The target was a LuxR family regulatory protein from Thermoflexibacter ruber.

Target sequence: MLNPANPLTKTEQRIFEVIGSGIISNKAIGNRLSISQHTVKNHKENIKQKLKLTTCQELLELAVQSKQFSPEEKTEE

Starting antibody Fv, numbered sequentially along each chain: VH: EVKLLESGPGLVAPSESLSITCTISGFSLTDAEVSWIRQPPGKGLEWLGVIWDKGNTLFNSLFKSRLSITRDNSKSQVFLEMDSLQTDDTAMYYCAKAFLIQIFDYWGQGTSVTVSS VL: EIVMTQSPKFMSTSIGDRVNITCKATQNVSFILTWYQQKPGQSPQALIFLASNRFTGVPARFTGSGSGTDFTLTINNVKSEDLADYFCLQAYSPPATFGSGTKLEIK

Folding the sequences together gives this model.
Amino acid sequence: MLNPANPLTKTEQRIFEVIGSGIISNKAIGNRLSISQHTVKNHKENIKQKLKLTTCQELLELAVQSKQFSPEEKTEE
Amino acid sequence: EVKLLESGPGLVAPSESLSITCTISGFSLTDAEVSWIRQPPGKGLEWLGVIWDKGNTLFNSLFKSRLSITRDNSKSQVFLEMDSLQTDDTAMYYCAKAFLIQIFDYWGQGTSVTVSS
Amino acid sequence: EIVMTQSPKFMSTSIGDRVNITCKATQNVSFILTWYQQKPGQSPQALIFLASNRFTGVPARFTGSGSGTDFTLTINNVKSEDLADYFCLQAYSPPATFGSGTKLEIK
Repeated sequence: MLNPANPLTKTEQRIFEVIGSGIISNKAIGNRLSISQHTVKNHKENIKQKLKLTTCQELLELAVQSKQFSPEEKTEE
Repeated sequence: EVKLLESGPGLVAPSESLSITCTISGFSLTDAEVSWIRQPPGKGLEWLGVIWDKGNTLFNSLFKSRLSITRDNSKSQVFLEMDSLQTDDTAMYYCAKAFLIQIFDYWGQGTSVTVSS
Repeated sequence: EIVMTQSPKFMSTSIGDRVNITCKATQNVSFILTWYQQKPGQSPQALIFLASNRFTGVPARFTGSGSGTDFTLTINNVKSEDLADYFCLQAYSPPATFGSGTKLEIK
């Protein structure tokens, strides 16, 4: 589709952001987000399929580099 | 349907400030990133900066001291402010919706800004 | 700043031809490269993301290839509606930078 709003679900986006912060193992991500490492693995596969990535290294590199454009989370009040 | 529409002043005198509004529909600003890009006449595209779904911003260092990007989520509007305009700031100004990593899947139609005495 | 240099700057071609447009980066940008098409009087539209993936609805005659510093957009079987400027964009490292552009004209 020429016009997807964002192919990732909210949970998938959270996982992508956590990977970009340097937390990579399924266990560590699961602990951070309070979900099982099996569930994390499934989400990672879905992210790779949606972004047409073939390796976990591509996913990691994409997530890390995307953080360069958002180097610090700020709370709006 | 996702849409972005820029609205700006058209003509600005040198040394004055520019204010452009991007009005969006079909998505929430809390769910997506919006970037500003400009295109000087007959030239290529220049990325100016981004405002993220959480409200944080990043600016192109070439323009950093002159730029401000803000938003009003309730009005679905993003604002670009640029100070101290000179004639080489004459350009078509676009807002664009970013998809995850500065992939711009939707663009506004652009608003023309001319800086002239 | 990563500079993206496109070649050729200008190309005149015939309907049915195969066209290659290259984009070269001054530094590694991995696969984080997008191709855009800008028809006369219009805003840019996305063609290819992450070097080789077509956006949905983009004709199959548009293909992208390359990684690292060298990227190619290929247009097979050029059609009259392909008259446009073409730009690459790297989003590997800020600031995001667009290529210098290629104007495609149809004879």

All structures and binding effects described here were predicted by computation, and none is an experimental finding.

The first design had glycine in place of light Ile32. It was a far poorer predicted binder, and the starting antibody remained the template. The isoleucine had rested against the target's Leu62 and Gln65, whereas the mutant could not be placed reliably on the target. Glycine has no side chain, so it probably left this helical surface uncovered and may have loosened the loop.

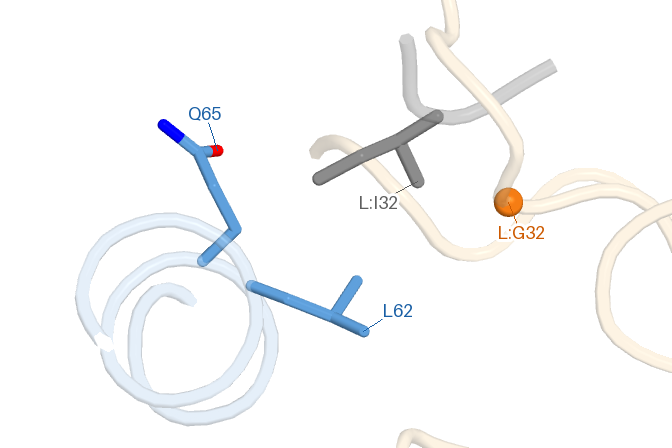
Glycine in place of light Ile32, with the old side chain in gray, the new residue in orange and target Leu62 and Gln65 in blue. In every panel, a dashed line is a polar contact in that particular model; the text goes by what most predictions agree on, which may be fewer bonds.

Next came methionine in place of heavy Ile101, together with methionine for light Thr56, asparagine for light Tyr92 and leucine for light Pro94. Predicted affinity decreased sharply. The original residues had touched the target's Leu62 and Ser66, Met1, Gln65, and Gln68 and Phe69, respectively. No dependable complex emerged, and the loss could not be traced to any one mutation.

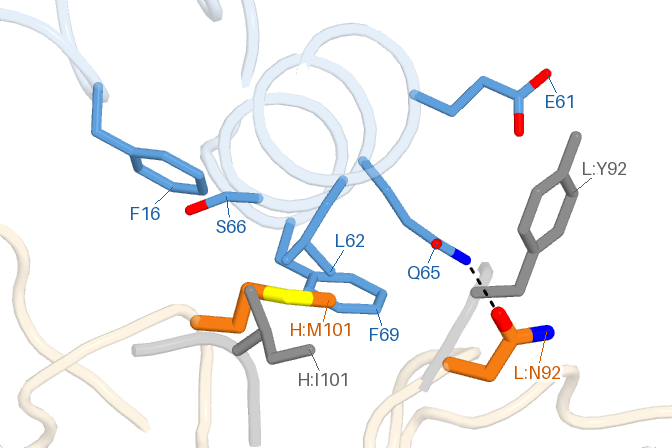
Methionine in place of heavy Ile101 and asparagine in place of light Tyr92, with target Phe16, Leu62, Gln65 and Phe69.

Lysine in place of light Phe31, paired with leucine in place of light Pro94, was predicted to impair binding severely. The phenylalanine had covered target Leu53, Glu58 and Leu62, and the proline had met Gln68 and Phe69. Although lysine could in principle pair with a glutamate, it replaces a broad nonpolar face poorly. With the binding mode uncertain, either mutation could have been responsible.

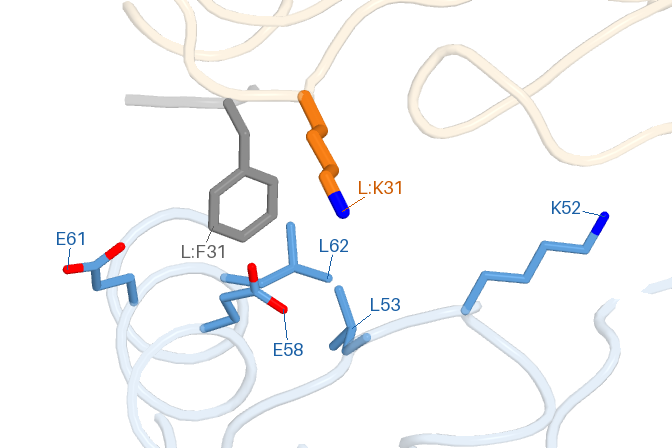
Lysine in place of light Phe31, with target Leu53, Glu58, Glu61 and Leu62.

Another design combined isoleucine in place of heavy Lys97 with tyrosine for light Phe31, valine for light Leu50 and serine for light Thr56. It was a much poorer predicted binder. Lys97 had hydrogen-bonded to the backbone of target Ala5, which an isoleucine side chain cannot do, and valine offered less reach toward target Leu62. These were only possible causes, since the modelled complex was unreliable.

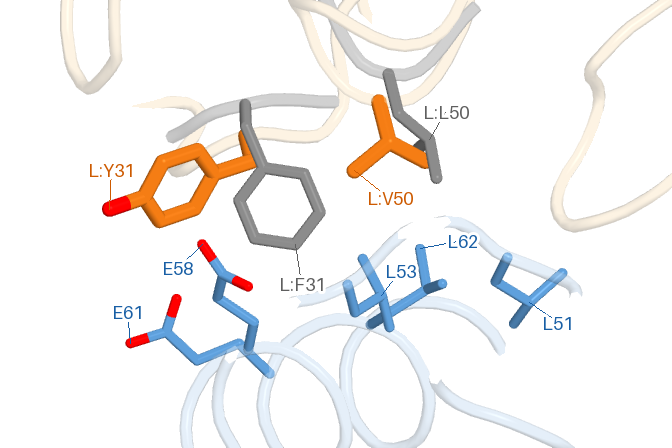
Tyrosine in place of light Phe31 and valine in place of light Leu50, with target Leu53, Glu58 and Leu62.

With glutamate in place of heavy Asp31, predicted affinity was essentially unchanged, and the template was kept. The aspartate had grazed target Asn6, while the longer glutamate grazed Lys10. Heavy Asp105 and light Phe55 gained contact with target Pro4, without evident benefit.

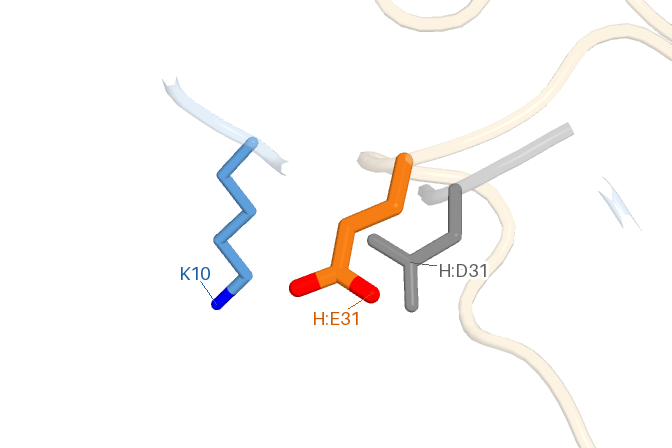
Glutamate in place of heavy Asp31, with target Lys10.

Valine in place of heavy Leu58 made little difference to predicted binding and was not retained. The smaller side chain traded target Phe69 for Pro71, apparently an even exchange of nonpolar contacts. Elsewhere, heavy Asp31 formed a salt bridge with target Lys10, and light Phe49 met target Leu51.

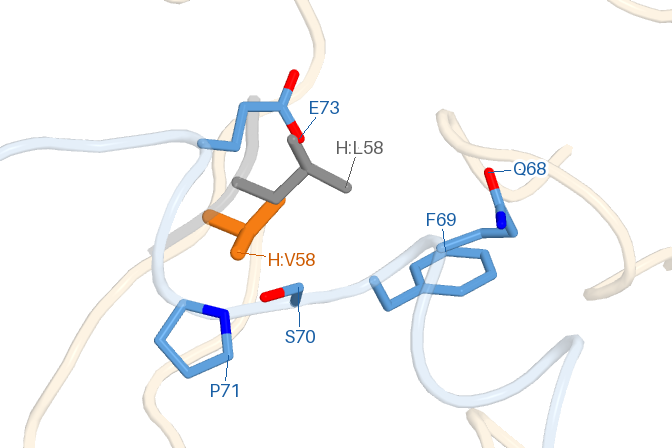
Valine in place of heavy Leu58, with target Phe69, Ser70 and Pro71.

Aspartate in place of light Tyr92 gave a far poorer predicted binder. The tyrosine ring had lain against target Gln65, and without it the model found no convincing arrangement. Losing that flat surface and adding negative charge near target Glu61 may both have contributed.

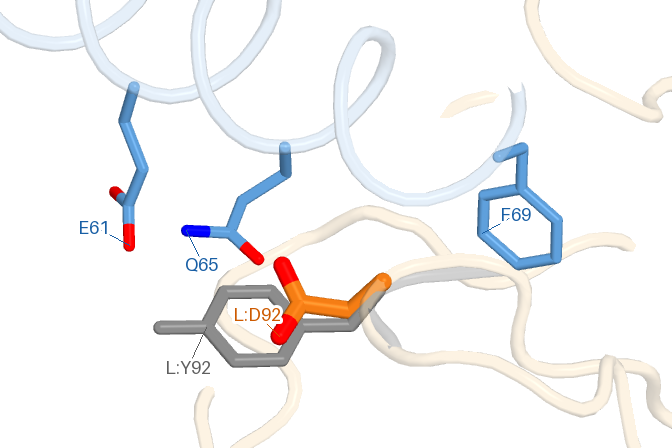
Aspartate in place of light Tyr92, laid onto the template's pose, with target Glu61, Gln65 and Phe69.

Phenylalanine in place of heavy Tyr106 left predicted affinity about the same, so the template stood. Removing the hydroxyl removed a hydrogen bond to the backbone of target Asn3, leaving only glancing contact with Asn3 and Ala5. That bond seemed to be worth little, perhaps because water competes for such exposed groups.

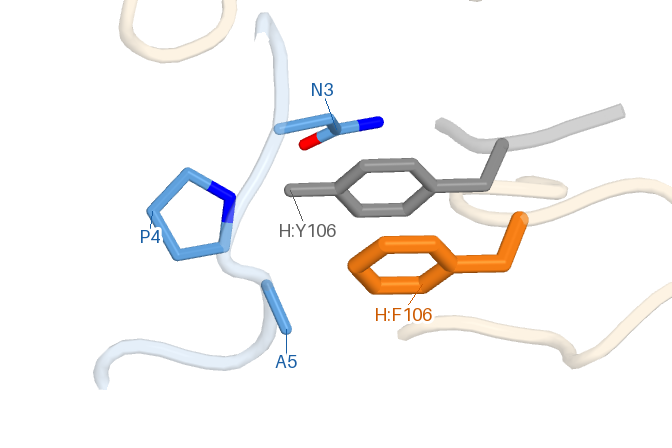
Phenylalanine in place of heavy Tyr106, with target Asn3, Pro4 and Ala5.

Tyrosine in place of light Phe55 was predicted to improve binding, and this design became the template. The phenylalanine had made no consistent contact, but tyrosine settled against target Asn3 and Pro4. Its hydroxyl adds reach and polarity, which plausibly suited this N-terminal loop. Heavy Phe99 also gained contact with target Pro4 and Leu51, and heavy Asp31 paired with target Lys10.

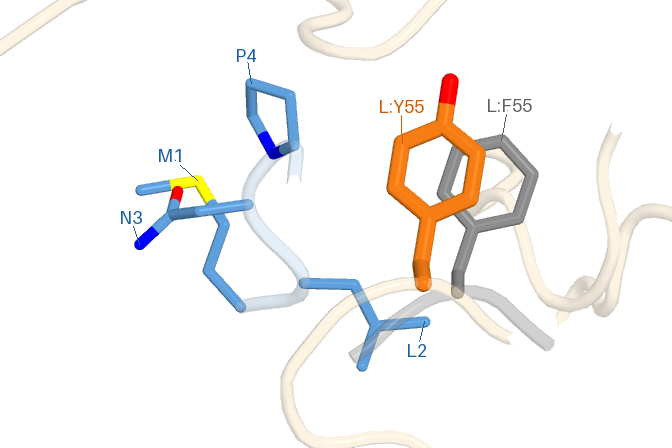
Tyrosine in place of light Phe55, with target Met1, Leu2, Asn3 and Pro4.

When threonine was put in place of light Ala91, predicted affinity decreased. Both residues touched target Phe69, but light Tyr55 lost target Asn3 and Pro4, and heavy Phe99 also lost Pro4. The branched side chain may have shifted the fit in this template, though the local contacts did not show how.

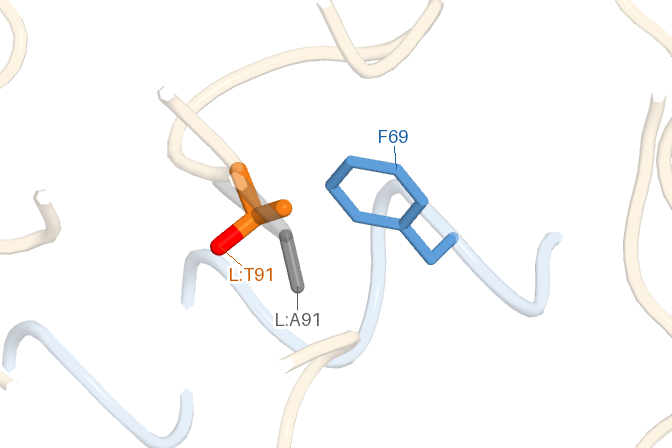
Threonine in place of light Ala91, with target Phe69.

Asparagine in place of light Phe49 and phenylalanine in place of light Tyr92 together were predicted to impair binding greatly. Phe49, a framework residue, had brushed target Leu51 and Lys52, while Tyr92 had covered Gln65. The new contacts could not be established. Exchanging a ring for a small polar group was the more drastic step, but this design did not separate the two.

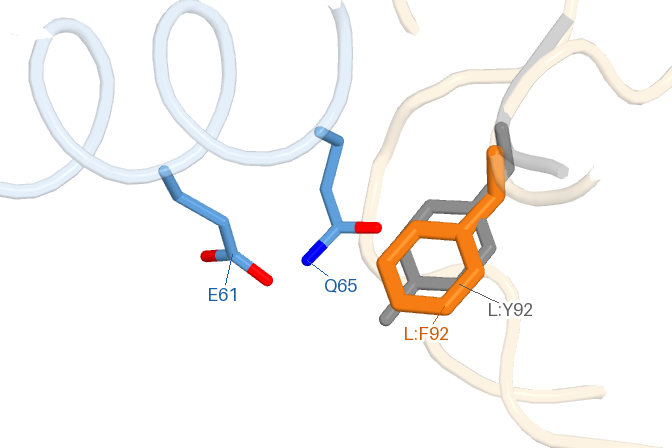
Phenylalanine in place of light Tyr92, with target Glu61 and Gln65.

The next design carried phenylalanine in place of both heavy Leu58 and heavy Tyr106, alanine for light Ser30 and histidine for light Phe31. Predicted affinity decreased steeply. Alanine gave up the serine's hydrogen bond to target Glu61. Histidine kept target Leu53 and bonded to the backbone of Leu51, but lost Glu58. Heavy Phe58 still touched target Phe69 and Pro71, while heavy Phe106 exchanged Met1 and Asn3 for Pro4. Light Tyr55 also lost target Asn3, so several losses may have added up.

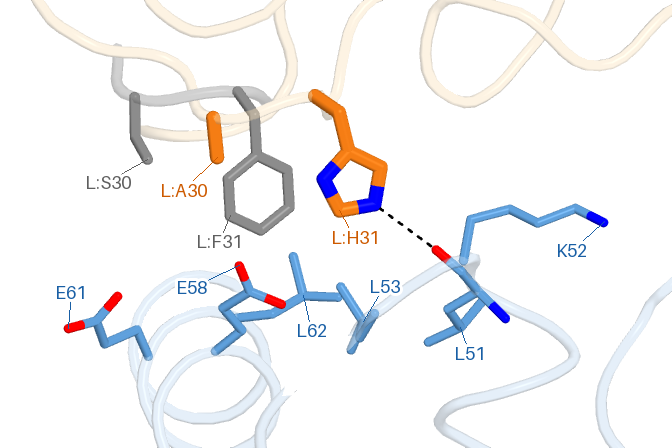
Histidine in place of light Phe31 and alanine in place of light Ser30, with target Leu51, Leu53, Glu58 and Glu61.

Isoleucine in place of heavy Leu100, with asparagine in place of heavy Asp105, produced a better predicted binder and the next template. Isoleucine kept the hydrophobic contacts with target Phe16 and Leu51. Asparagine hydrogen-bonded to the backbone of target Pro4, which aspartate had merely touched; unlike a carboxylate, its amide can donate to a carbonyl. Meanwhile, target Glu17 lost both its repulsion from heavy Asp53 and its salt bridge with heavy Lys54. Neither mutation could be credited alone.

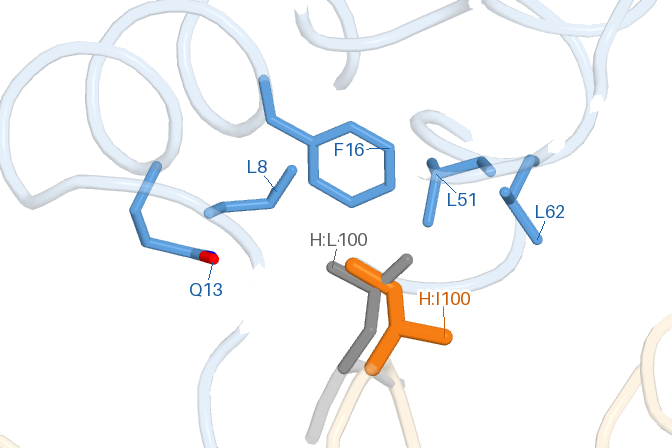
Isoleucine in place of heavy Leu100, with target Gln13, Phe16 and Leu51.

Serine in place of heavy Trp52 was then combined with leucine for heavy Ile101, aspartate for heavy Asn105 and lysine for light Tyr92. The result was a much poorer predicted binder. Serine kept target Ser70 but lost the tryptophan's ring contact and backbone hydrogen bond with Phe69, and aspartate gave up the bond to target Pro4. Leucine still met target Leu62 and Ser66, and both it and lysine touched Gln65. Which change mattered most was unresolved.

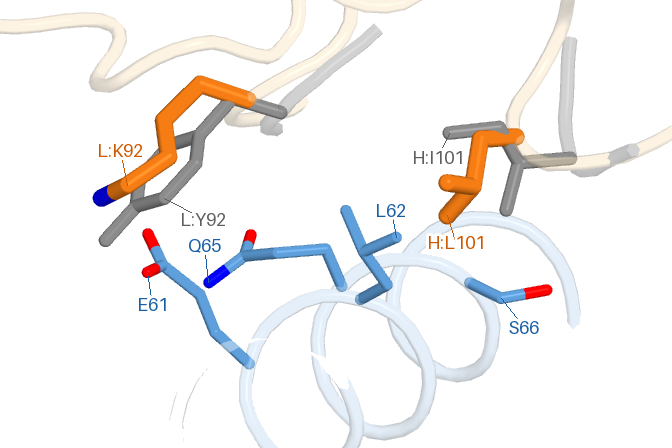
Leucine in place of heavy Ile101 and lysine in place of light Tyr92, with target Glu61, Leu62, Gln65 and Ser66.

A further design had leucine in place of heavy Glu33, serine for heavy Trp52, proline for heavy Gln102 and threonine for light Ala91. Predicted affinity increased, and all four mutations entered the template. Leucine lightly touched target Phe69 and Ser70, where glutamate had made no lasting contact, and serine retained only Ser70. Proline met target Ser66 as well as Phe69, and threonine sat more firmly against Phe69 than alanine had. Less polar surroundings for that ring may have offset the missing tryptophan. Threonine had been unfavorable alone, so its effect may have depended on its neighbors, or the other mutations outweighed it.

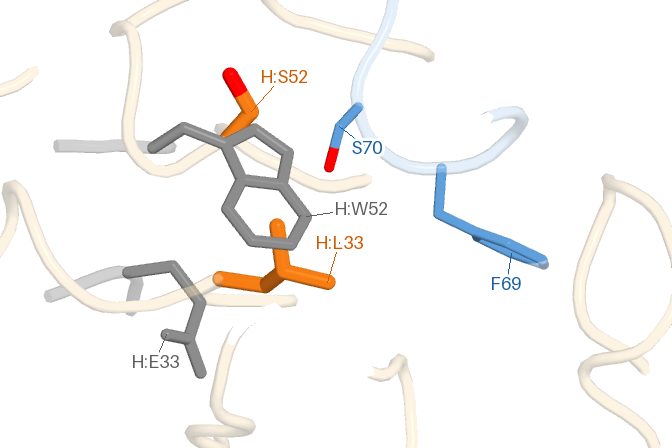
Serine in place of heavy Trp52 and leucine in place of heavy Glu33, with target Phe69 and Ser70.

Tyrosine in place of heavy Val50, leucine for heavy Phe99, methionine for light Asn53 and phenylalanine for light Tyr92 were jointly predicted to impair binding severely. The original residues had touched target Phe69 (only faintly), Pro7, Lys52 and Gln65, respectively. Tyrosine might have crowded Phe69, or leucine might have covered Pro7 less well, but the complex was too uncertain to tell.

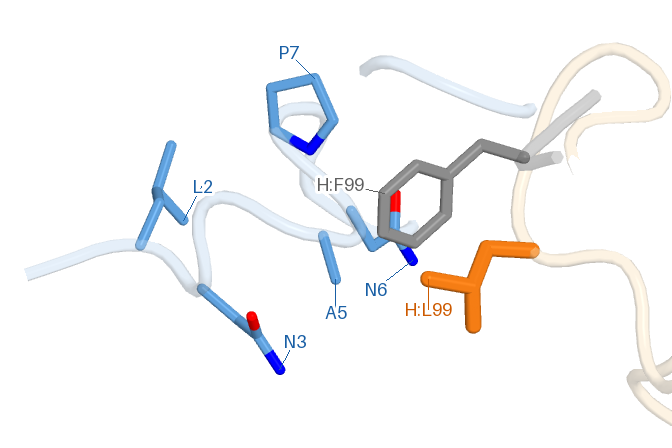
Leucine in place of heavy Phe99, with target Ala5, Asn6 and Pro7.

On its own, phenylalanine in place of light Tyr92 had no appreciable effect on predicted affinity and was not adopted. The ring still lay against target Gln65, suggesting that the hydroxyl was dispensable. This pointed to the accompanying mutations as the likelier causes of the earlier losses involving this exchange.

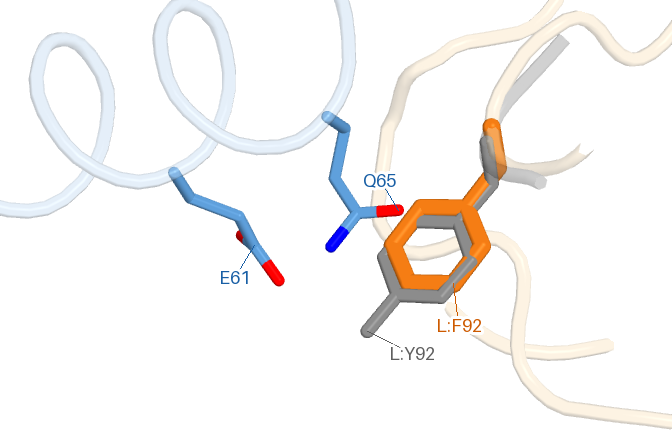
Phenylalanine in place of light Tyr92, with target Glu61 and Gln65.

Leucine in place of heavy Ile103, again with phenylalanine for light Tyr92, gave a comparable predicted binder, leaving the template unchanged. Neither residue at heavy position 103 engaged the target consistently. The phenylalanine touched target Glu61 in addition to Gln65, with no apparent gain.

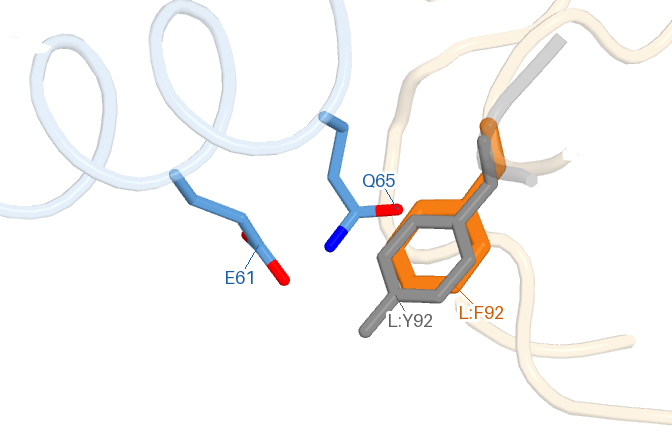
Phenylalanine in place of light Tyr92, shown beside target Glu61 and Gln65.

The best design overall carried heavy Leu33, Ser52, Ile100, Pro102 and Asn105, with light Tyr55 and Thr91. It was a far better predicted binder than the starting antibody, and its interface was modelled with confidence.

Final sequence: VH: EVKLLESGPGLVAPSESLSITCTISGFSLTDALVSWIRQPPGKGLEWLGVISDKGNTLFNSLFKSRLSITRDNSKSQVFLEMDSLQTDDTAMYYCAKAFIIPIFNYWGQGTSVTVSS VL: EIVMTQSPKFMSTSIGDRVNITCKATQNVSFILTWYQQKPGQSPQALIFLASNRYTGVPARFTGSGSGTDFTLTINNVKSEDLADYFCLQTYSPPATFGSGTKLEIK

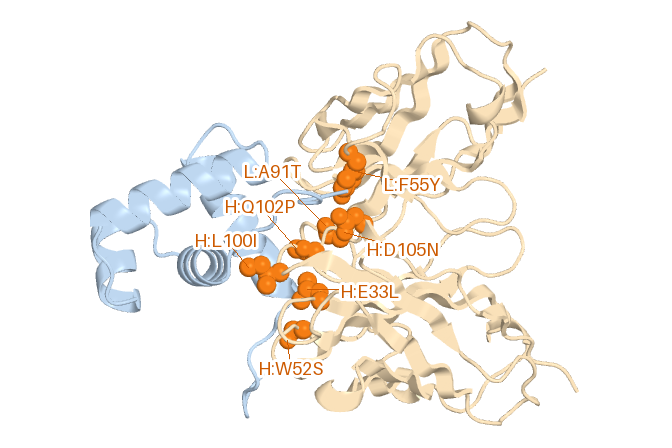
The final complex, with the target in pale blue, the binder in pale orange and side chains that differ from the start as orange spheres.

Taken together, the predictions favored close, largely nonpolar cover of the target's helices. Target Phe69 was enclosed by heavy Trp47 and Pro102 and light Thr91, Pro94 and Ala96. Target Phe16, Leu51 and Leu62 were met by branched aliphatic side chains, heavy Ile100 and Ile101 and light Ile32 and Leu50. Aromatic rings suited light position 31, against target Leu53 and Glu58, light position 49, against Leu51 and Lys52, and light position 92, where either tyrosine or phenylalanine covered Gln65.

Along the target's N-terminal loop, the predictions favored tyrosine at light position 55, the only gain isolated to a single mutation. It finally rested against target Leu2, while heavy Phe99 covered Pro7. Heavy Asn105 arrived with an improvement, although its backbone bond was absent from the final model. Polar partners completed the interface: light Ser30 for target Glu61, heavy Asp31 for Lys10 and heavy Lys54 for Glu17, with heavy Asp53 still a like charge nearby.

The predictions most clearly disfavored glycine at light position 32 and aspartate at light position 92. Replacing light Phe31, Phe49 or Pro94 also warranted caution, though those changes were tried only in combinations. Around target Phe69, they favored judging neighboring side chains as a group, since a mutation that was unfavorable alone could belong to a better predicted binder.